# Mutating a minibinder against a Croceicoccus GNAT family N-acetyltransferase

The target is a GNAT family N-acetyltransferase from Croceicoccus.

Target sequence: MGSGTLFIRSENLFLRPAWPEDRANIDRAGVPAAHDPLRAAELAHPLIVTMPTIGQDRVAGTAGFIVRKGRWQPRIWLAPAFRHLGLFEEVEEAVLTLMAQLPDPSGPRTMPGVELQAA

Starting binder sequence: SSKGEEYVRQFDAIYDKYKDDPKALFEHAAELLKTAIAEQEADGGADPQAIADLKDALAIAELILEHLDKITPKQFRRAIKDIREILANV

All structures and binding outcomes here are computed predictions, and none has been checked by experiment.

## 1. H67→F + K70→Y

Two binder loop residues become aromatic hydrophobes: H67, which rests against target I54, and K70, which touches target T53. Predicted affinity falls, so the starting design remains the running best. The variant cannot be placed reliably on the target, and the blame cannot be divided between the mutations.

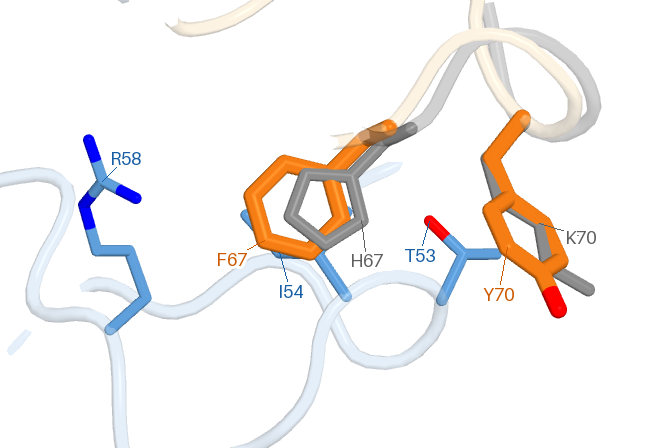
H67→F + K70→Y, with old side chains in gray, new ones in orange, and target T53, I54 and R58 in blue. The close-ups each come from a single predicted structure, whose polar contacts are dashed; some don't hold up in repeat predictions, and the text doesn't count them.

## 2. L63→Y

L63, on the binder's third helix, sits against target A81 and F82. With tyrosine there, the design is a much poorer predicted binder. No dependable binding arrangement emerges, possibly because a large ring with a hydroxyl fits this nonpolar patch less well than leucine.

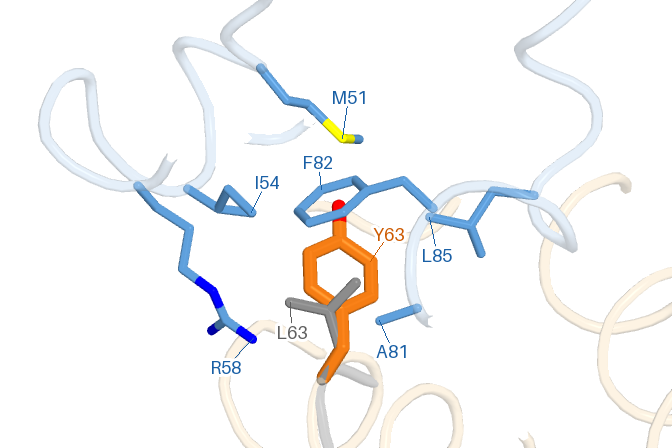
L63→Y laid onto the earlier design's pose, near target M51, I54, R58, A81, F82 and L85.

## 3. D82→E

D82, on the binder's fourth helix, lies against target H84 and hydrogen bonds to it. The glutamate variant is inferior by the score, and its position on the target is uncertain. Since the charge is unchanged, the extra methylene may carry the carboxylate past the spot where it pairs well with histidine.

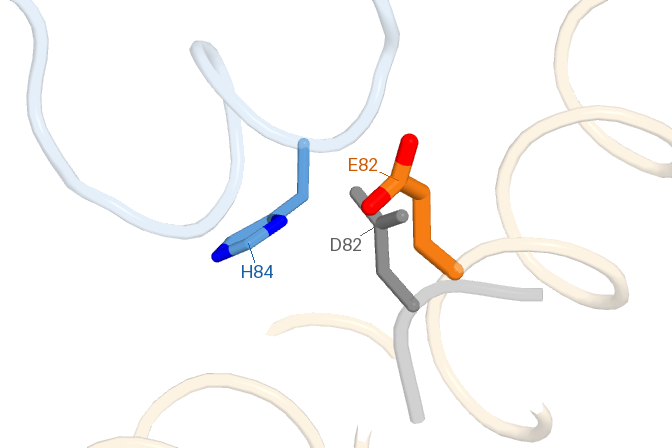
D82→E beside target H84.

## 4. H67→T

Binder H67, the loop contact with target I54, becomes a small, branched threonine. Predicted affinity drops. There is no trustworthy complex to inspect, but threonine plausibly covers less of the isoleucine than a ring does.

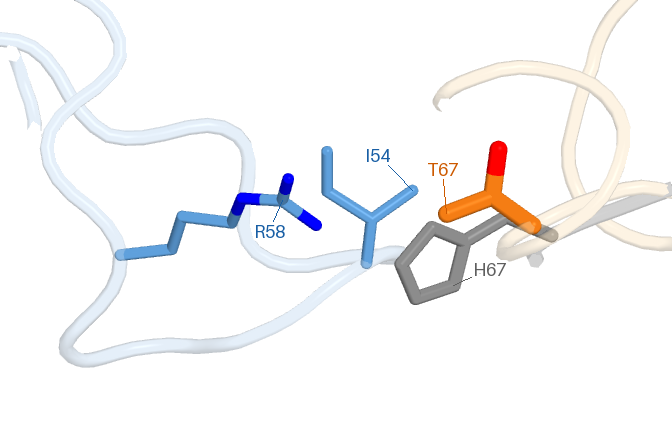
H67→T with target I54 and R58.

## 5. L63→M + K70→Y

Methionine replaces the binder leucine that meets target A81 and F82, and tyrosine replaces the lysine next to target T53. This variant is far inferior by the score, with no settled placement. Trading leucine's branched shape for a flexible chain could be costly, although the tyrosine may also contribute.

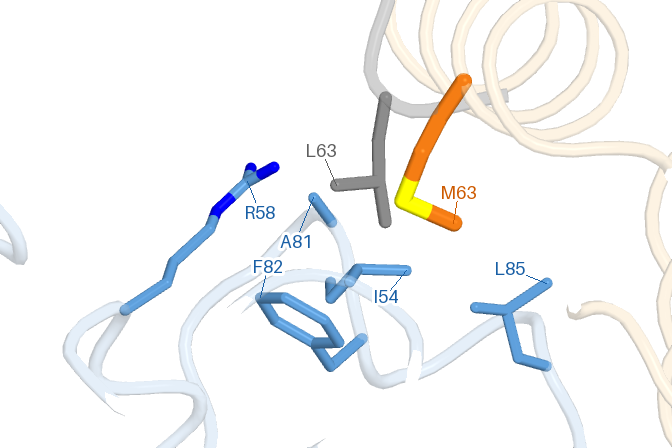
L63→M among target I54, R58, A81, F82 and L85.

## 6. H67→F + D82→L

Both binder positions turn hydrophobic: H67 beside target I54, and D82, the hydrogen bond partner of target H84. Predicted affinity falls sharply, and the new contacts cannot be assigned. Leucine's side chain cannot hydrogen bond, which makes it a reasonable suspect, though it is not tested alone.

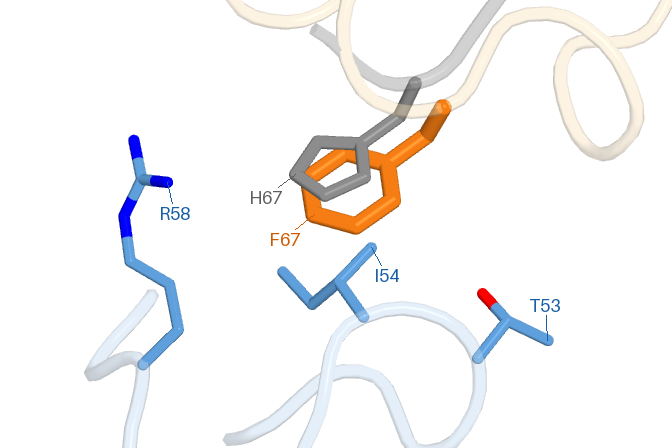
H67→F near target T53, I54 and R58.

## 7. I60→W + A79→Y

Binder I60, on helix 3, contacts target H84, while A79, on helix 4, only grazes it. Putting large aromatics at both gives a far poorer predicted binder. The bound geometry is unresolved, so crowding around the histidine is only a plausible explanation.

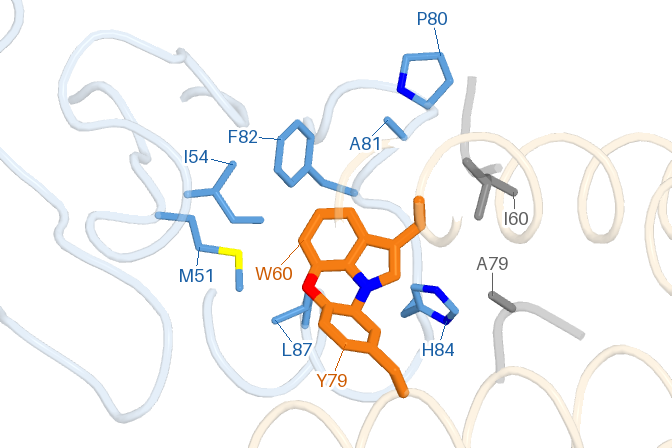
I60→W + A79→Y with target residues including P80, A81, F82 and H84.

## 8. D56→F

D56, on binder helix 3, leans on target P80. With phenylalanine in its place, predicted affinity falls steeply and no convincing complex forms in the model. Aromatic rings often stack well on proline, but this position may prefer something small and polar.

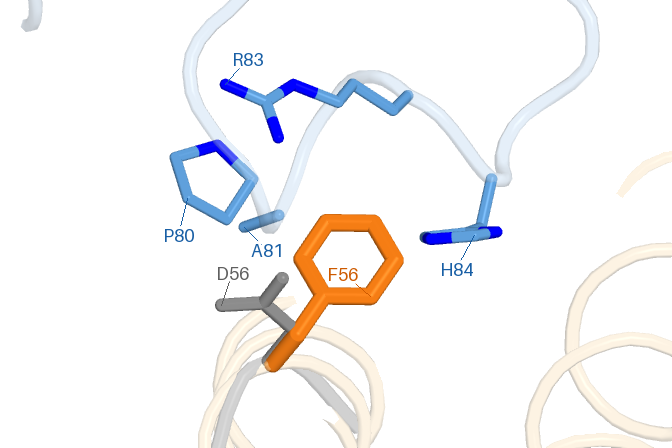
D56→F overlaid on the earlier design's pose, with target P80, A81, R83 and H84.

## 9. I60→F + Q75→Y

Rings replace binder I60, which touches target H84, and Q75, which reaches from helix 4 to target L85. By the score, the result is greatly inferior to the starting design. Its placement is unreliable. Excess bulk at position 60 would also fit variant 7, but each case includes a second mutation.

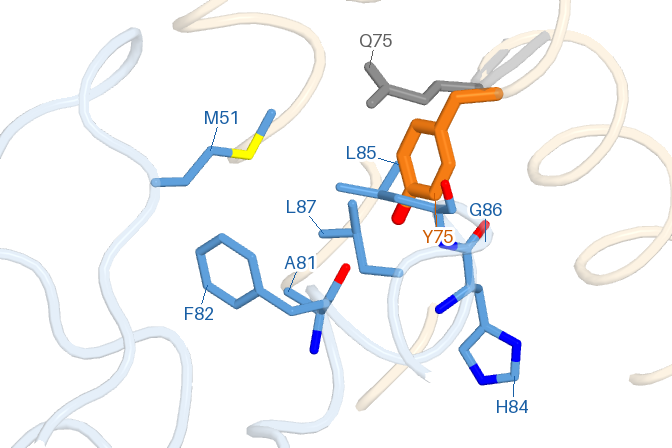
Q75→Y superimposed on the earlier design's pose, with target residues including M51, H84 and L85.

## 10. H67→F + Q75→M

Phenylalanine replaces binder H67 next to target I54, and methionine replaces Q75 next to target L85. Predicted affinity rises greatly, and both mutations carry forward in the new running best.

F67 contacts target I54 and R58, while M75 keeps target L85 and adds N12 and M51. A flexible, nonpolar methionine probably suits the target's leucine and methionine better than an amide does. It is tempting to credit M75, since variants 1 and 6 also contain F67, but their other mutations could have masked a benefit. The gain belongs to the pair.

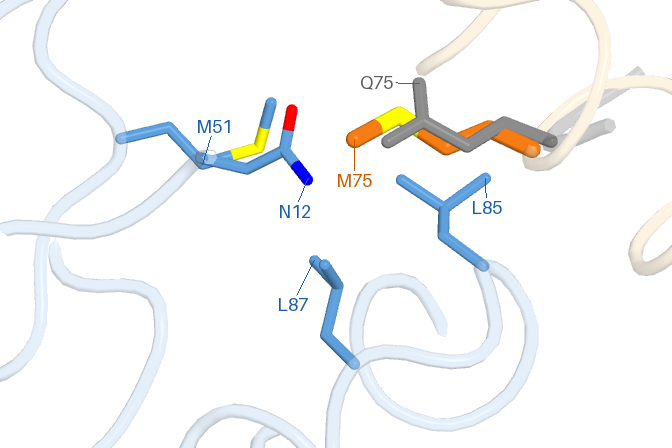
Q75→M with target N12, M51, L85 and L87.

## 11. L63→N

Binder L63, still against target A81 and F82, becomes a polar residue of similar size. The variant is a much poorer predicted binder than the running best.

N63 touches target A81 and hydrogen bonds to its backbone, but the F82 contact disappears, as does the one between binder D56 and target P80. The new bond apparently cannot repay the lost hydrophobic packing. Together with variants 2 and 5, this suggests that leucine's shape and nonpolar character both matter.

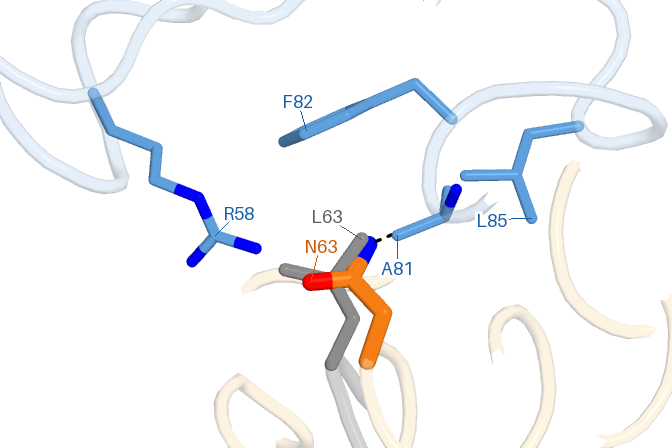
L63→N beside target R58, A81, F82 and L85.

## 12. R78→K + I80→V

Both mutations are on binder helix 4, where R78 lies along target L85 and G86 and I80 has no consistent target contact. Predicted affinity falls.

K78 keeps the same neighbors, V80 stays off the interface, and binder L63 even gains target L85. The contacts do not explain the loss.

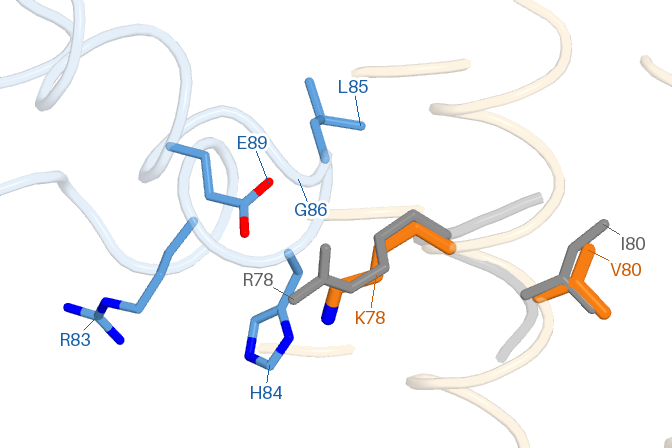
R78→K + I80→V with target R83, H84, L85, G86 and E89.

## 13. I71→V

Binder loop residue I71, which only brushes target L85, is shortened by one carbon. The variant is far inferior by the score.

V71 makes no lasting contact with the target. That is a small change for so large a penalty, so isoleucine may also help hold the binder's loop in shape.

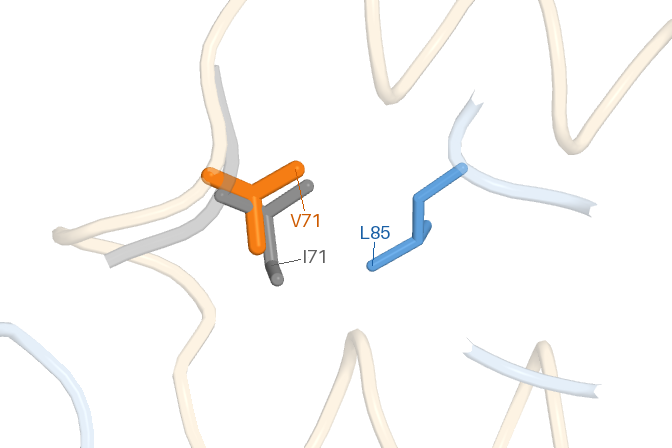
I71→V near target L85.

## 14. F67→R

Arginine replaces the binder ring that touches target I54 and R58. Predicted affinity falls a long way.

R67 stays against target I54 and hydrogen bonds to its backbone, but no longer contacts R58. A positive charge near that arginine is probably unfavorable, and a flexible chain may cover isoleucine less well than a ring.

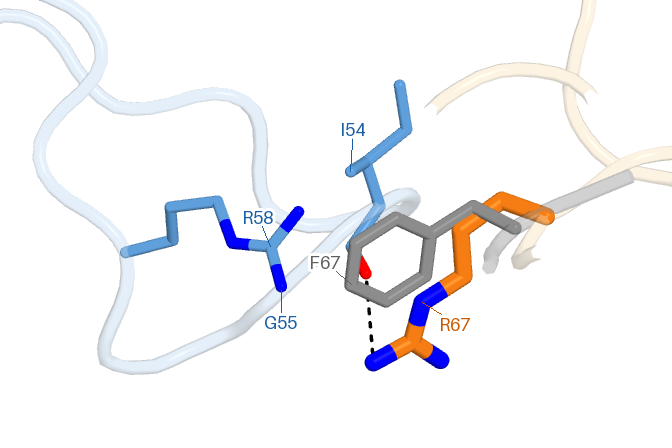
F67→R with target I54, G55 and R58.

## 15. I60→A

Binder I60, which presses on target H84, is cut back to a methyl group. This is a much better predicted binder and becomes the running best, with A60 joining F67 and M75.

A60 only skims target A81 and H84, and the gains appear nearby. Binder D56 forms a salt bridge with target R83, and binder A59 settles against target P80 and A81. Removing bulk likely lets helix 3 seat more closely, which is consistent with the losses in variants 7 and 9, where this position grows.

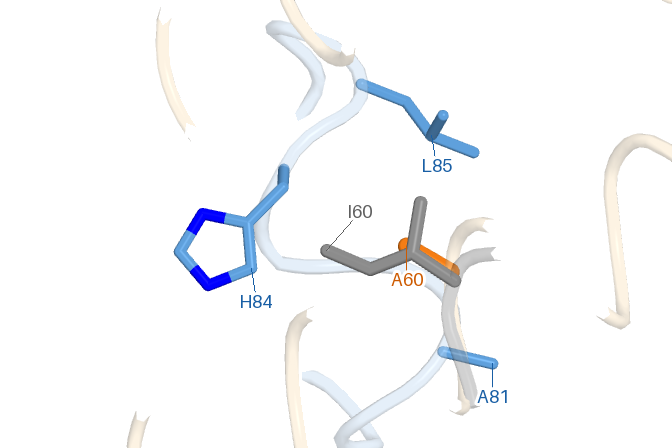
I60→A beside target A81, H84 and L85.

## 16. D56→Y

Tyrosine replaces binder D56, which now both touches target P80 and pairs with R83. By the score, the variant is inferior to the running best.

Y56 keeps the proline contact but loses the salt bridge. Binder A59 also loses target P80, while A60 gains fuller contact with target H84. The missing charge pair is a likely cost. However, phenylalanine is unfavorable here even before that bridge exists, so ring bulk may matter too.

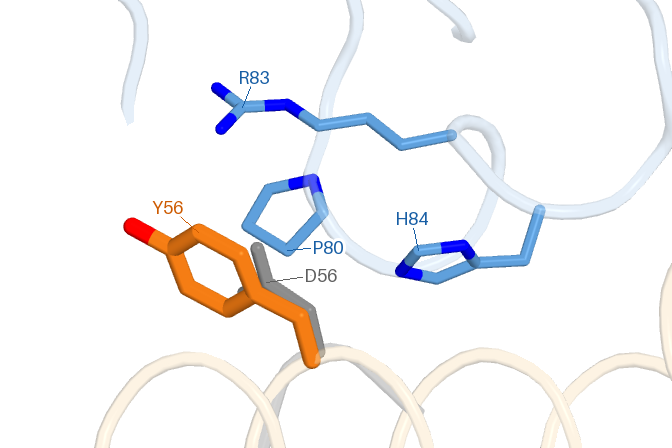
D56→Y with target P80, R83 and H84.

## 17. F67→Y

A hydroxyl is added to binder F67, which rests on target I54 in the running best. Predicted affinity is essentially unchanged, and phenylalanine is kept. Y67 makes the same contact, suggesting that the ring does the work and the hydroxyl is simply tolerated.

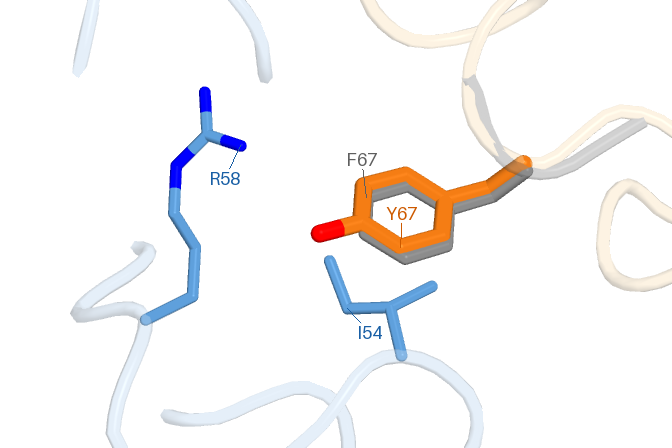
F67→Y near target I54 and R58.

## The best design and what the target wants

The best design overall is variant 15, which carries I60→A + H67→F + Q75→M and is a far better predicted binder than the start, with a confidently modelled interface.

Final binder sequence: SSKGEEYVRQFDAIYDKYKDDPKALFEHAAELLKTAIAEQEADGGADPQAIADLKDALAAAELILEFLDKITPKMFRRAIKDIREILANV

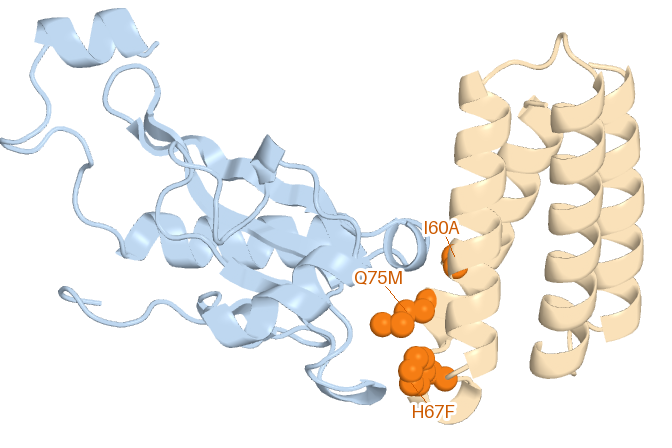
The whole final complex, with the target in pale blue, the binder in pale orange, and the side chains that differ from the start as orange spheres.

The predictions favor a binder that covers the target's P80 to G86 stretch and the neighboring M51 and I54 with well-fitted nonpolar side chains. That means leucine at binder position 63 against target A81 and F82, I64 against target L85, and methionine at 75 reaching target N12, M51 and L85. At binder position 67, either phenylalanine or tyrosine serves over target I54, with K70 alongside on target T53 and I54. Position 60 is best kept small, apparently so that binder A59 can rest on target P80 and A81.

Polar contacts surround this patch in the model. Binder D56, E66 and R78 form salt bridges with target R83, R58 and E89, respectively. Target H84 is held by a hydrogen bond from the short acid D82, a backbone-to-backbone hydrogen bond with binder A79, and contact with binder I86. Binder A59, I64, E66 and I86 are never mutated, so their roles rest on the modelled structure alone.

The predictions disfavor aromatic bulk at binder positions 56 and 63, and probably at 60. They also disfavor a longer acid at 82, a shorter side chain at 71, threonine at 67, and trading hydrophobic packing at 63 or 67 for a hydrogen bond to the target's backbone.